Researcher: Which surface of the target, a DUF6385 domain-containing protein from Eubacteriales, does this 65-residue minibinder cover?

Target sequence: MTIFNIPVAKDTFVISDKKYQEAQCNSPFLPVGKTGLGYMFLTNYLSYICFDLSSIPCHERVINANLKMFFYTPPFEGQPPEFIGLQALAEPFWDCFTKYTNRPATIPKMQKKIPIFNKYTSISVDVTKLAIAWHSGRLDNNGLALLPLNFTTSGLLIFCSSNSPECSKHPLLIVDTKSTKKKRTVDKEESHVVKEAEGFSSTQEVWNYSDYSFIAQNIGYCIILVKLQCGPDSENFIDEEPEIELLPGQTHVFINNFFTRYARLKFRLYPGDCEEGNIKIWLQGRF

Starting binder: SEEDEEAKAAALAVFRRALKEFGSAEDINITKISPEDFIALVRFDQKLQAKFPGEAAFAYLERKV

Predicted structure:
């Protein structure tokens, strides 16, 4: 199991009041909720965060993911909202450009309600399904919105942003993974009729294996002469010693002495009265 | 209550400084005040909305300066 602690890549917030249509990319905090500040009745504050999951290798499978956000100190006393919403973004945002009038669309059907307990200094939200979808590419990773839910009273939460002077309180995505890398192996087999004239197994490209073996079995009644060949290409081969006299029913393992790109077996009948032999060949390897 | 009066006093202090800096209540930009001052205003606004729903915080504070 591997744990990835991914810091927020970008964040910002927007205010629904037309008066405050400035990009907030340098804000040390991320407000979420509603206030009656200014001359507007109730003004909405929406925050956006985005995490870059590219540091997670594609062979790692996401098991669990939690969003951790820290309240900007001090936490409010009084009546904070009991819940806020978390929604994935359907569109990207730009922390130094996004404002309320051009805010990104969200995916409301995937909303999570986050309960708020004012005695805690942070929240932790299970976002495993989102992280899996982002990592797999099934969902474009445009980030997340933190939203006020439908309530009619003032209530604002203030989280630390990526610009908070307290670096340990920046938004954080904690992802637990397991490797899906399997030890890659190869197992190929072929059979050939063996004649007095030289025959060859299929040519195998072997230079990417950490090790490999050819295995030959005489499945006929004639003695077979077998030799490993190796080469830099599919046309130029060098014999490796020794040549093996493979008796009926006998099995032999061929281990290469030279590193080359290509390898094969060469086989023929032992001289004599036998007209037709049969050989079974395996190639087994690993990375 | 005592908490309400403390929040109001803190908010008034912030509002007076903001009036001096920005020139008028209409010109106060809440995105350019300090985080501590913003929090004081929000704390007051929460208490104000609980007691007098629909009362705009800056309109109220302007009447008290």
């Amino acid at each position: 199991m591997t744990i990835f602690n991914i810091p927020v890549a970008k964040d910002t917030f927007v205010i629904s009041d037309k008066k405050y249509q400035e990009a907030q990319c340098n804000s040390p905090f991320l407000p979420v909720g509603k206030t009656g500040l200014g001359y507007m009745f109730l003004t909405n504050y929406l925050s956006y965060i985005c995490f870059d999951l590219s540091s997670i290798p594609c062979h790692e499978r996401v098991i669990n993911a939690n969003l951790k956000m820290f309240f900007y100190t001090p936490p409010f006393e009084g009546q904070p909202p009991e819940f806020i919403g978390l929604q994935a973004l359907a569109e990207p945002f730009w922390d130094c450009f996004t404002k309320y009038t051009n805010r990104p669309a969200t995916i409301p059907k995937m909303q999570k309600k986050i309960p708020i307990f004012n005695k805690y200094t942070s929240i932790s939200v299970d976002v495993t399904k989102l992280a899996i979808a982002w990592h797999s590419g099934r969902l474009d990773n445009n980030g997340l919105a933190l939203l006020p839910l439908n309530f009619t009273t003032s209530g604002l939460l203030i989280f630390c942003s990526s610009n908070s002077p307290e670096c340990s309180k920046h938004p954080l995505l904690i992802v637990d993974t397991k490797s899906t890398k399997k030890k890659r192996t190869v197992d190929k087999e072929e059979s050939h009729v063996v004649k007095e004239a030289e025959g060859f197994s299929s040519t195998q490209e072997v230079w990417n294996y950490s090790d490999y073996s050819f295995i030959a079995q005489n499945i006929g009644y004639c003695i077979i002469l077998v030799k490993l060949q190796c080469g830099p290409d599919s046309e130029n081969f060098i014999d490796e010693e020794p040549e093996i006299e493979l008796l009926p029913g006998q099995t032999h393992v061929f281990i290469n002495n030279f590193f080359t790109r290509y390898a094969r077996l060469k086989f023929r009948l032992y001289p004599g009265d036998c007209e037709e032999g049969n050989i079974k060949i395996w190639l087994q390897g690993r990375f | 209550s005592e908490e309400d009066e403390e929040a109001k006093a803190a908010a008034l202090a912030v509002f007076r400084r903001a009036l001096k800096e920005f020139g008028s209540a209409e010109d106060i930009n809440i995105t350019k005040i300090s985080p501590e001052d913003f929090i004081a205003l929000v704390r007051f606004d929460q208490k104000l909305q609980a007691k007098f729903p629909g009362e705009a915080a800056f309109a109220y504070l302007e009447r008290k300066v």

Modeller: It covers a patch of strands and loops. The binder's second helix lies across target Phe29, Leu37 and Leu156, the preceding loop meets target Lys19 and Tyr20, and the third helix sits against target Gly36 to Tyr39. All structures and binding effects here are computed, not measured.

Researcher: Binder loop residue Asn29 hydrogen-bonds to target Glu22. Tell me if asparagine 29 to valine compromises binding.

Modeller: Yes, predicted binding is severely compromised, so the starting design remains the incumbent. Valine only grazes target Lys19, and neighbouring binder residues lose a backbone bond to target Tyr20 and packing against target Tyr45. Removing the polar amide probably unsettles the loop.

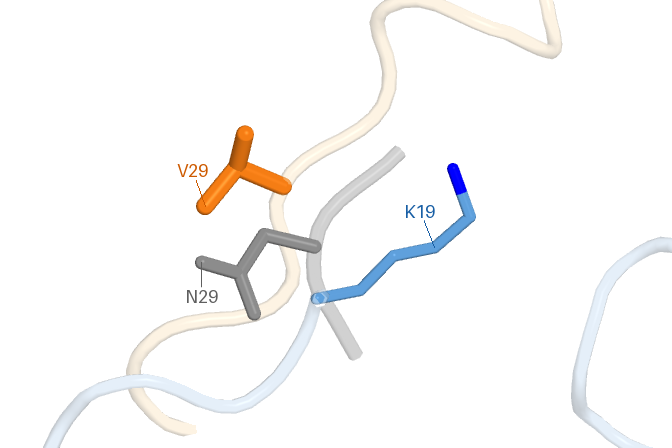
Asparagine 29 to valine near target Lys19, with the old binder overlaid on the new pose: old side chain gray, new orange, target blue. The close-ups each come from a single predicted structure, whose polar contacts are dashed; the text follows the consensus of the predictions, so the two can differ.

Researcher: Binder Ala56, in the loop before helix three, rests against target Tyr39. Evaluate alanine 56 to leucine.

Modeller: It probably outperforms the incumbent, and replaces it. Leucine reaches target Gly36, Met40, Phe41 and Leu42, apparently covering a hydrophobic patch beyond alanine's reach. Other contacts shift too, with binder Phe58 replacing Ala57 against target Leu37.

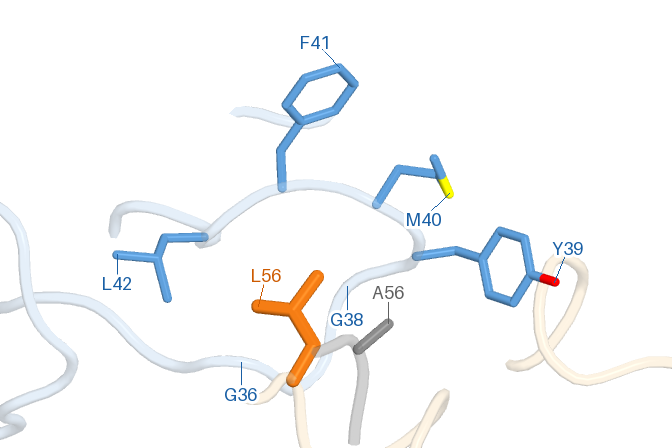
Alanine 56 to leucine, with target Gly36, Tyr39, Met40, Phe41 and Leu42.

Researcher: Binder loop residue Thr31 touches target Tyr20 and Gln24. What happens to affinity with threonine 31 to asparagine?

Modeller: Predicted affinity falls sharply, and the mutant has no reliable placement. Threonine's branched, methyl-bearing side chain may provide a fit that asparagine cannot.

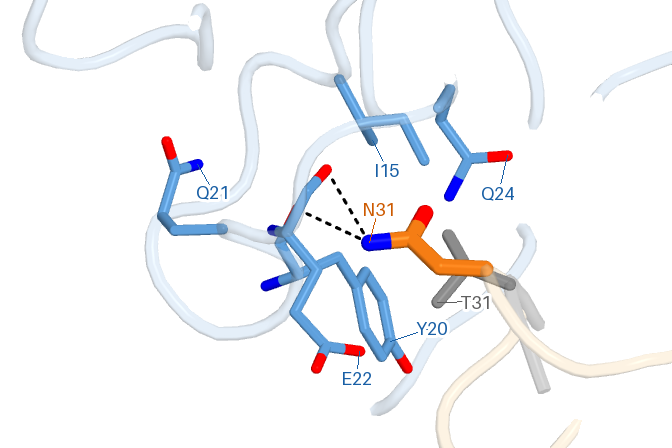
Threonine 31 to asparagine, with target Tyr20, Glu22 and Gln24.

Researcher: Binder Lys47, in helix two, forms a salt bridge with target Glu77. Does lysine 47 to arginine compromise binding?

Modeller: Yes, modelled binding suffers badly, and the docking becomes uncertain. The charge is retained, so arginine's broader tip may be the difficulty.

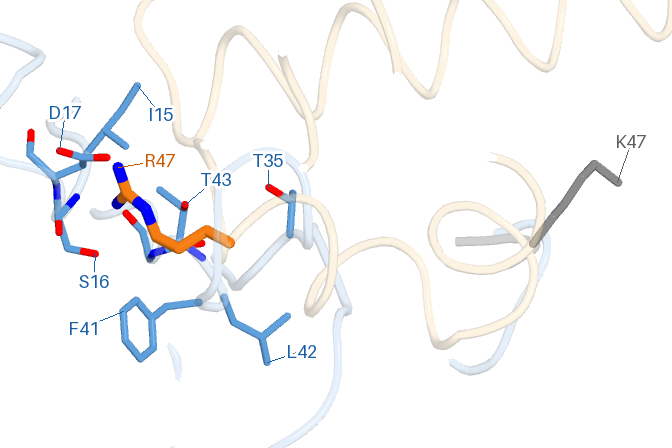
Lysine 47 to arginine, overlaid on the earlier pose, with target Thr35, Phe41 and Leu42.

Researcher: In that helix, binder Arg43 pairs with target Glu77, while binder Asp45 touches target Thr35 and hydrogen-bonds to target Ser154 and the Gly36 backbone. Evaluate arginine 43 to isoleucine with aspartate 45 to phenylalanine.

Modeller: This mutant probably underperforms the incumbent by far, with no dependable bound arrangement. Hydrophobic side chains cannot make those polar links, which may explain it, but neither mutation can be singled out.

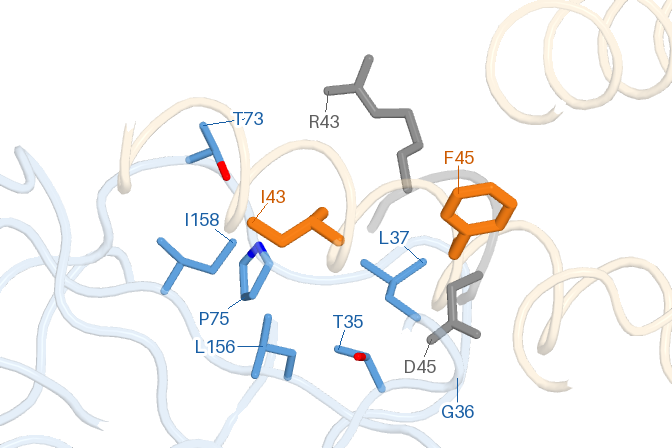
Arginine 43 to isoleucine and aspartate 45 to phenylalanine on the earlier pose, with target Thr35, Gly36 and Thr73.

Researcher: Binder Gln49, further along, lies against target Ser154. What does glutamine 49 to phenylalanine do to affinity?

Modeller: Computed affinity drops steeply, leaving the new contacts unresolved. A rigid aromatic ring may be too bulky beside that small polar residue.

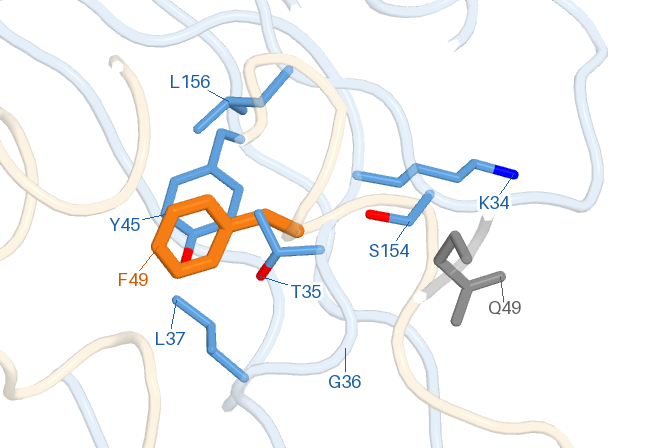
Glutamine 49 to phenylalanine on the earlier pose, with target Thr35, Ser154 and Leu156.

Researcher: Binder Phe38, in helix two, nestles among target Phe29, Leu37, Tyr45 and Leu156. Tell me if phenylalanine 38 to aspartate compromises binding.

Modeller: Yes, binding is predicted to be far weaker, and no convincing complex emerges. The likely cost is losing a large ring and putting a charge into a hydrophobic cluster.

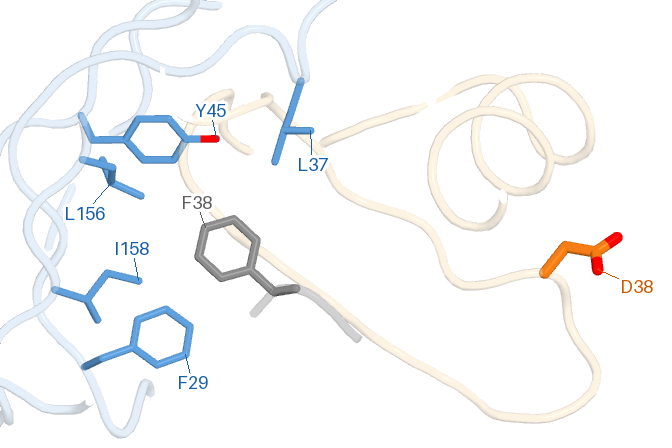
Phenylalanine 38 to aspartate on the earlier pose, with target Phe29, Leu37, Tyr45 and Leu156.

Researcher: Binder Asp45 bonds to target Gly36 and Ser154, and binder Ala50, on the same helix, brushes target Gly78. Evaluate aspartate 45 to lysine with alanine 50 to glutamine.

Modeller: The pair probably falls far below the incumbent, and its position on the target is unclear. Lysine cannot accept hydrogen bonds as aspartate does, though the glutamine could also contribute.

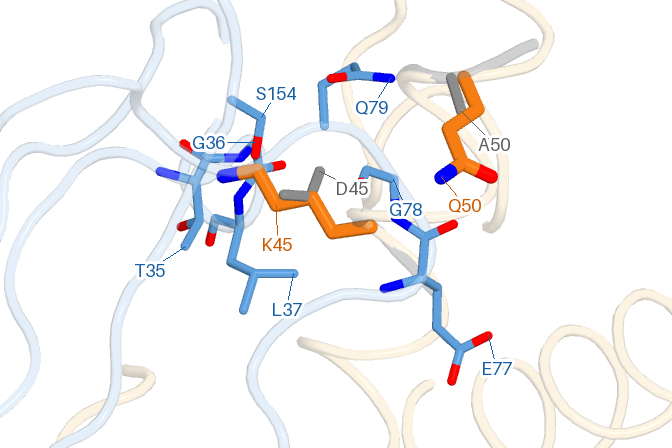
Aspartate 45 to lysine and alanine 50 to glutamine on the earlier pose, with target Gly36, Gly78 and Ser154.

Researcher: Binder loop residue Ile30 contacts target Ile15, Tyr20 and Tyr45, and binder Asp45 still has those bonds. What happens to affinity with isoleucine 30 to tyrosine plus aspartate 45 to glutamate?

Modeller: Expected affinity falls greatly, with no trustworthy pose. Tyrosine may crowd the target's rings, or glutamate may overshoot its bonding partners; the effects cannot be separated.

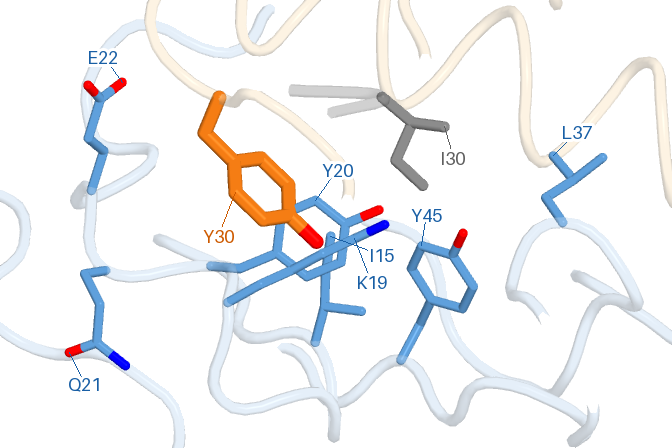
Isoleucine 30 to tyrosine on the earlier pose, with target Ile15, Tyr20 and Tyr45.

Researcher: Binder Glu6, in helix one, has no stable target contact, while binder Ala57, in helix three, bonds backbone to backbone with target Gly36. Does glutamate 6 to alanine with alanine 57 to valine compromise binding?

Modeller: It doesn't; predicted binding strengthens, and both join Leu56 in the incumbent. Val57 keeps the backbone bond and adds packing against target Gly36 and Leu37, while Ala6 makes no lasting contact. Binder Ile30 also reaches target Leu37, although binder Gln46 loses its bond to the backbone of target Leu156. The added packing may help, but neither mutation is tested alone.

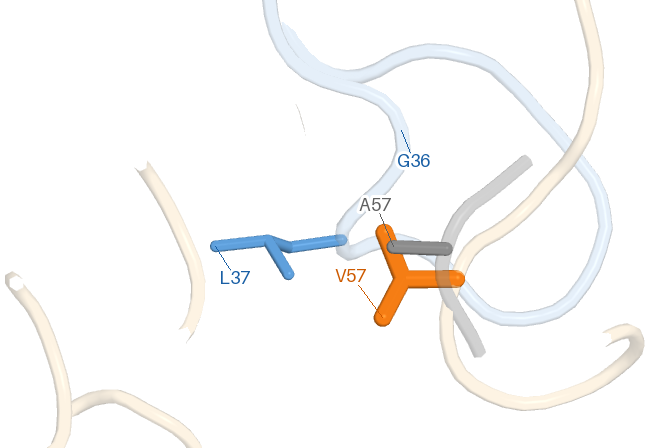
Alanine 57 to valine, with target Gly36 and Leu37.

Researcher: Binder Glu21, in helix one, lacks a steady target partner, and binder Glu62, in helix three, skims target Tyr39. Evaluate glutamate 21 to lysine with glutamate 62 to alanine.

Modeller: This mutant probably trails the incumbent by a wide margin, and cannot be placed with confidence. The old contacts don't explain why.

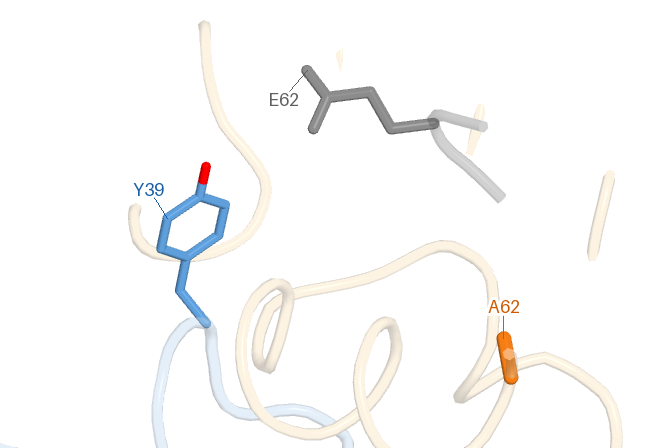
Glutamate 62 to alanine on the earlier pose, with target Tyr39.

Researcher: What happens to affinity with glutamate 62 to alanine alone, given that light touch on target Tyr39?

Modeller: Predicted affinity holds about steady, and the incumbent stays. Ala62 has no persistent contact, while binder Ile39 gains one with target Phe76. The previous loss therefore seems to involve binder Lys21, alone or in combination.

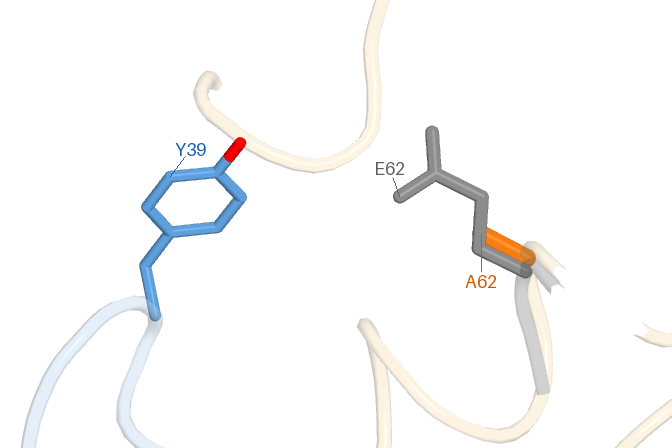
Glutamate 62 to alanine, with target Tyr39.

Researcher: In the binder's first loop, Ala25 grazes target Lys19 and Tyr39, and Ile28 makes backbone hydrogen bonds to target Lys19 and Tyr20. Tell me if alanine 25 to tyrosine with isoleucine 28 to tryptophan compromises binding.

Modeller: Yes, modelled binding is compromised. Tyr25 settles against target Tyr39, but Trp28 loses both bonds. Binder Ile30 and Phe38 also lose target Tyr45 and Leu37 respectively, suggesting that the added bulk shifts the interface.

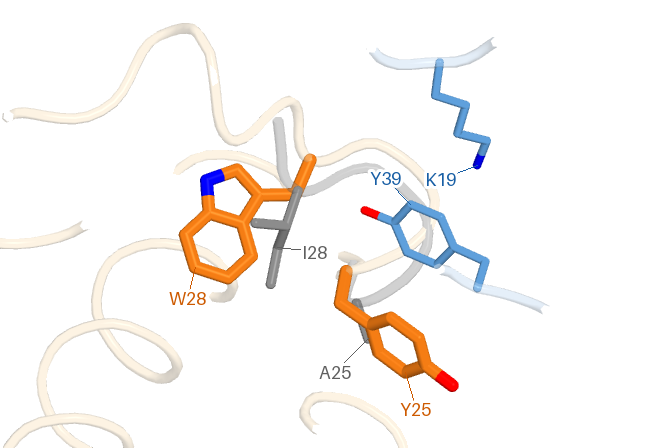
Alanine 25 to tyrosine and isoleucine 28 to tryptophan, with target Lys19 and Tyr39.

Researcher: Binder Arg16, in helix one, makes no sustained target contact. Evaluate arginine 16 to lysine.

Modeller: It probably matches the incumbent, which is kept. Lysine makes no sustained contact either, and preserving charge away from the interface plausibly changes little.

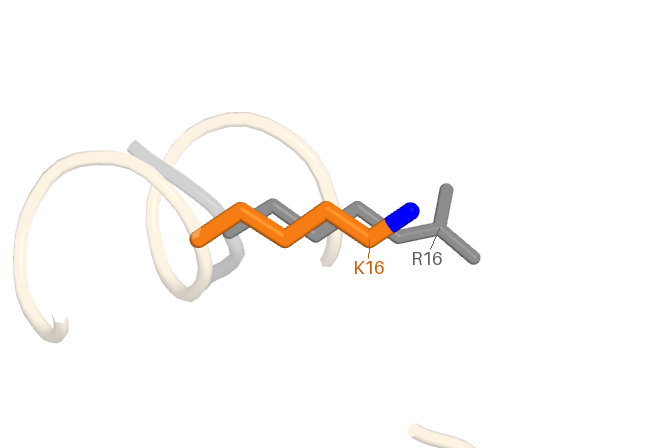
Arginine 16 to lysine, with no target residue close enough to draw.

Researcher: Returning to binder Ile28 and its backbone bonds, what does isoleucine 28 to tryptophan alone do to affinity?

Modeller: Computed affinity falls heavily. The bond to target Lys19 survives, but that to target Tyr20 goes, perhaps because the large ring distorts the loop. The double mutant fares less badly, so binder Tyr25 may partly compensate there.

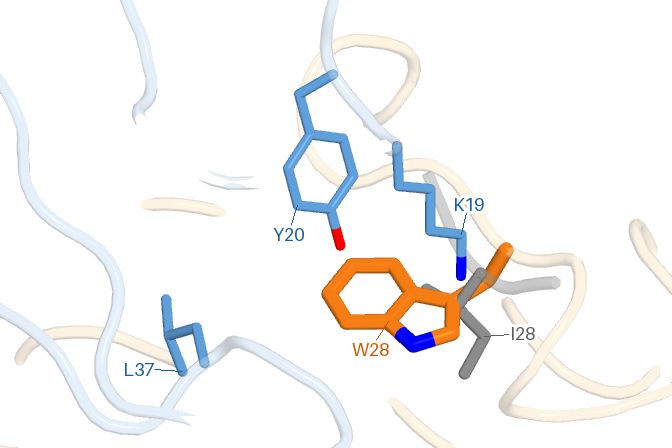
Isoleucine 28 to tryptophan, with target Lys19, Tyr20 and Leu37.

Researcher: Binder Glu26, in that loop, leans on target Tyr39 and makes a backbone bond to target Lys19. Does glutamate 26 to leucine compromise binding?

Modeller: Yes, predicted binding is much weaker, with no settled pose. Glutamate's charge may suit the nearby lysine, or help maintain the loop's shape.

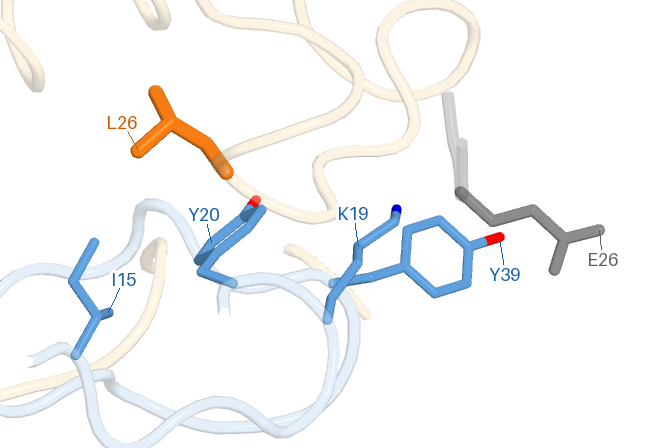
Glutamate 26 to leucine on the earlier pose, with target Lys19, Tyr20 and Tyr39.

Researcher: Which design is best overall?

Modeller: The one combining glutamate 6 to alanine, alanine 56 to leucine and alanine 57 to valine. It is predicted to bind far better than the start, with a confidently modelled interface.

Final binder: SEEDEAAKAAALAVFRRALKEFGSAEDINITKISPEDFIALVRFDQKLQAKFPGELVFAYLERKV

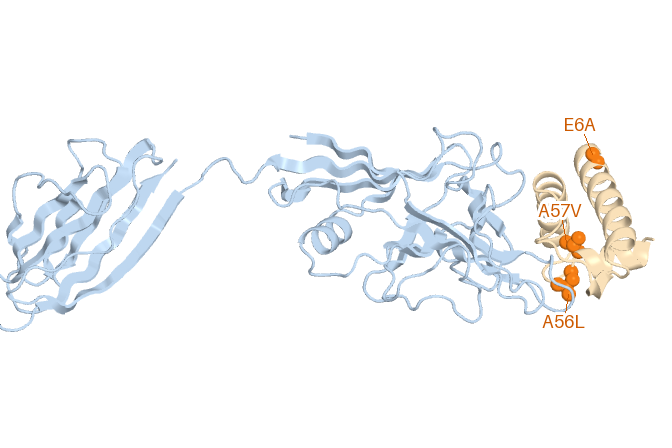
The final complex, target pale blue and binder pale orange, with side chains changed from the start as orange spheres.

Researcher: What does this target want from a binder?

Modeller: The predictions favor hydrophobic cover around target Leu37, from binder Ile30, Phe38, Leu41, Val57 and Phe58, extended by binder Leu56 onto target Met40 to Leu42. Around that core, they favor keeping the binder's polar residues: Glu26, Asn29 and Thr31 in the loop, and Lys47 and Gln49 in helix two. Binder Arg43 and Asp45 also look worth keeping for their salt bridge and hydrogen bonding, although they change only in double mutants.

They disfavor aspartate at binder position 38, large rings at 28 or 49, and probably lysine at 21. Even a conservative swap can be costly at a contact, as at 47, whereas the peripheral positions 16 and 62 tolerate the substitutions tried.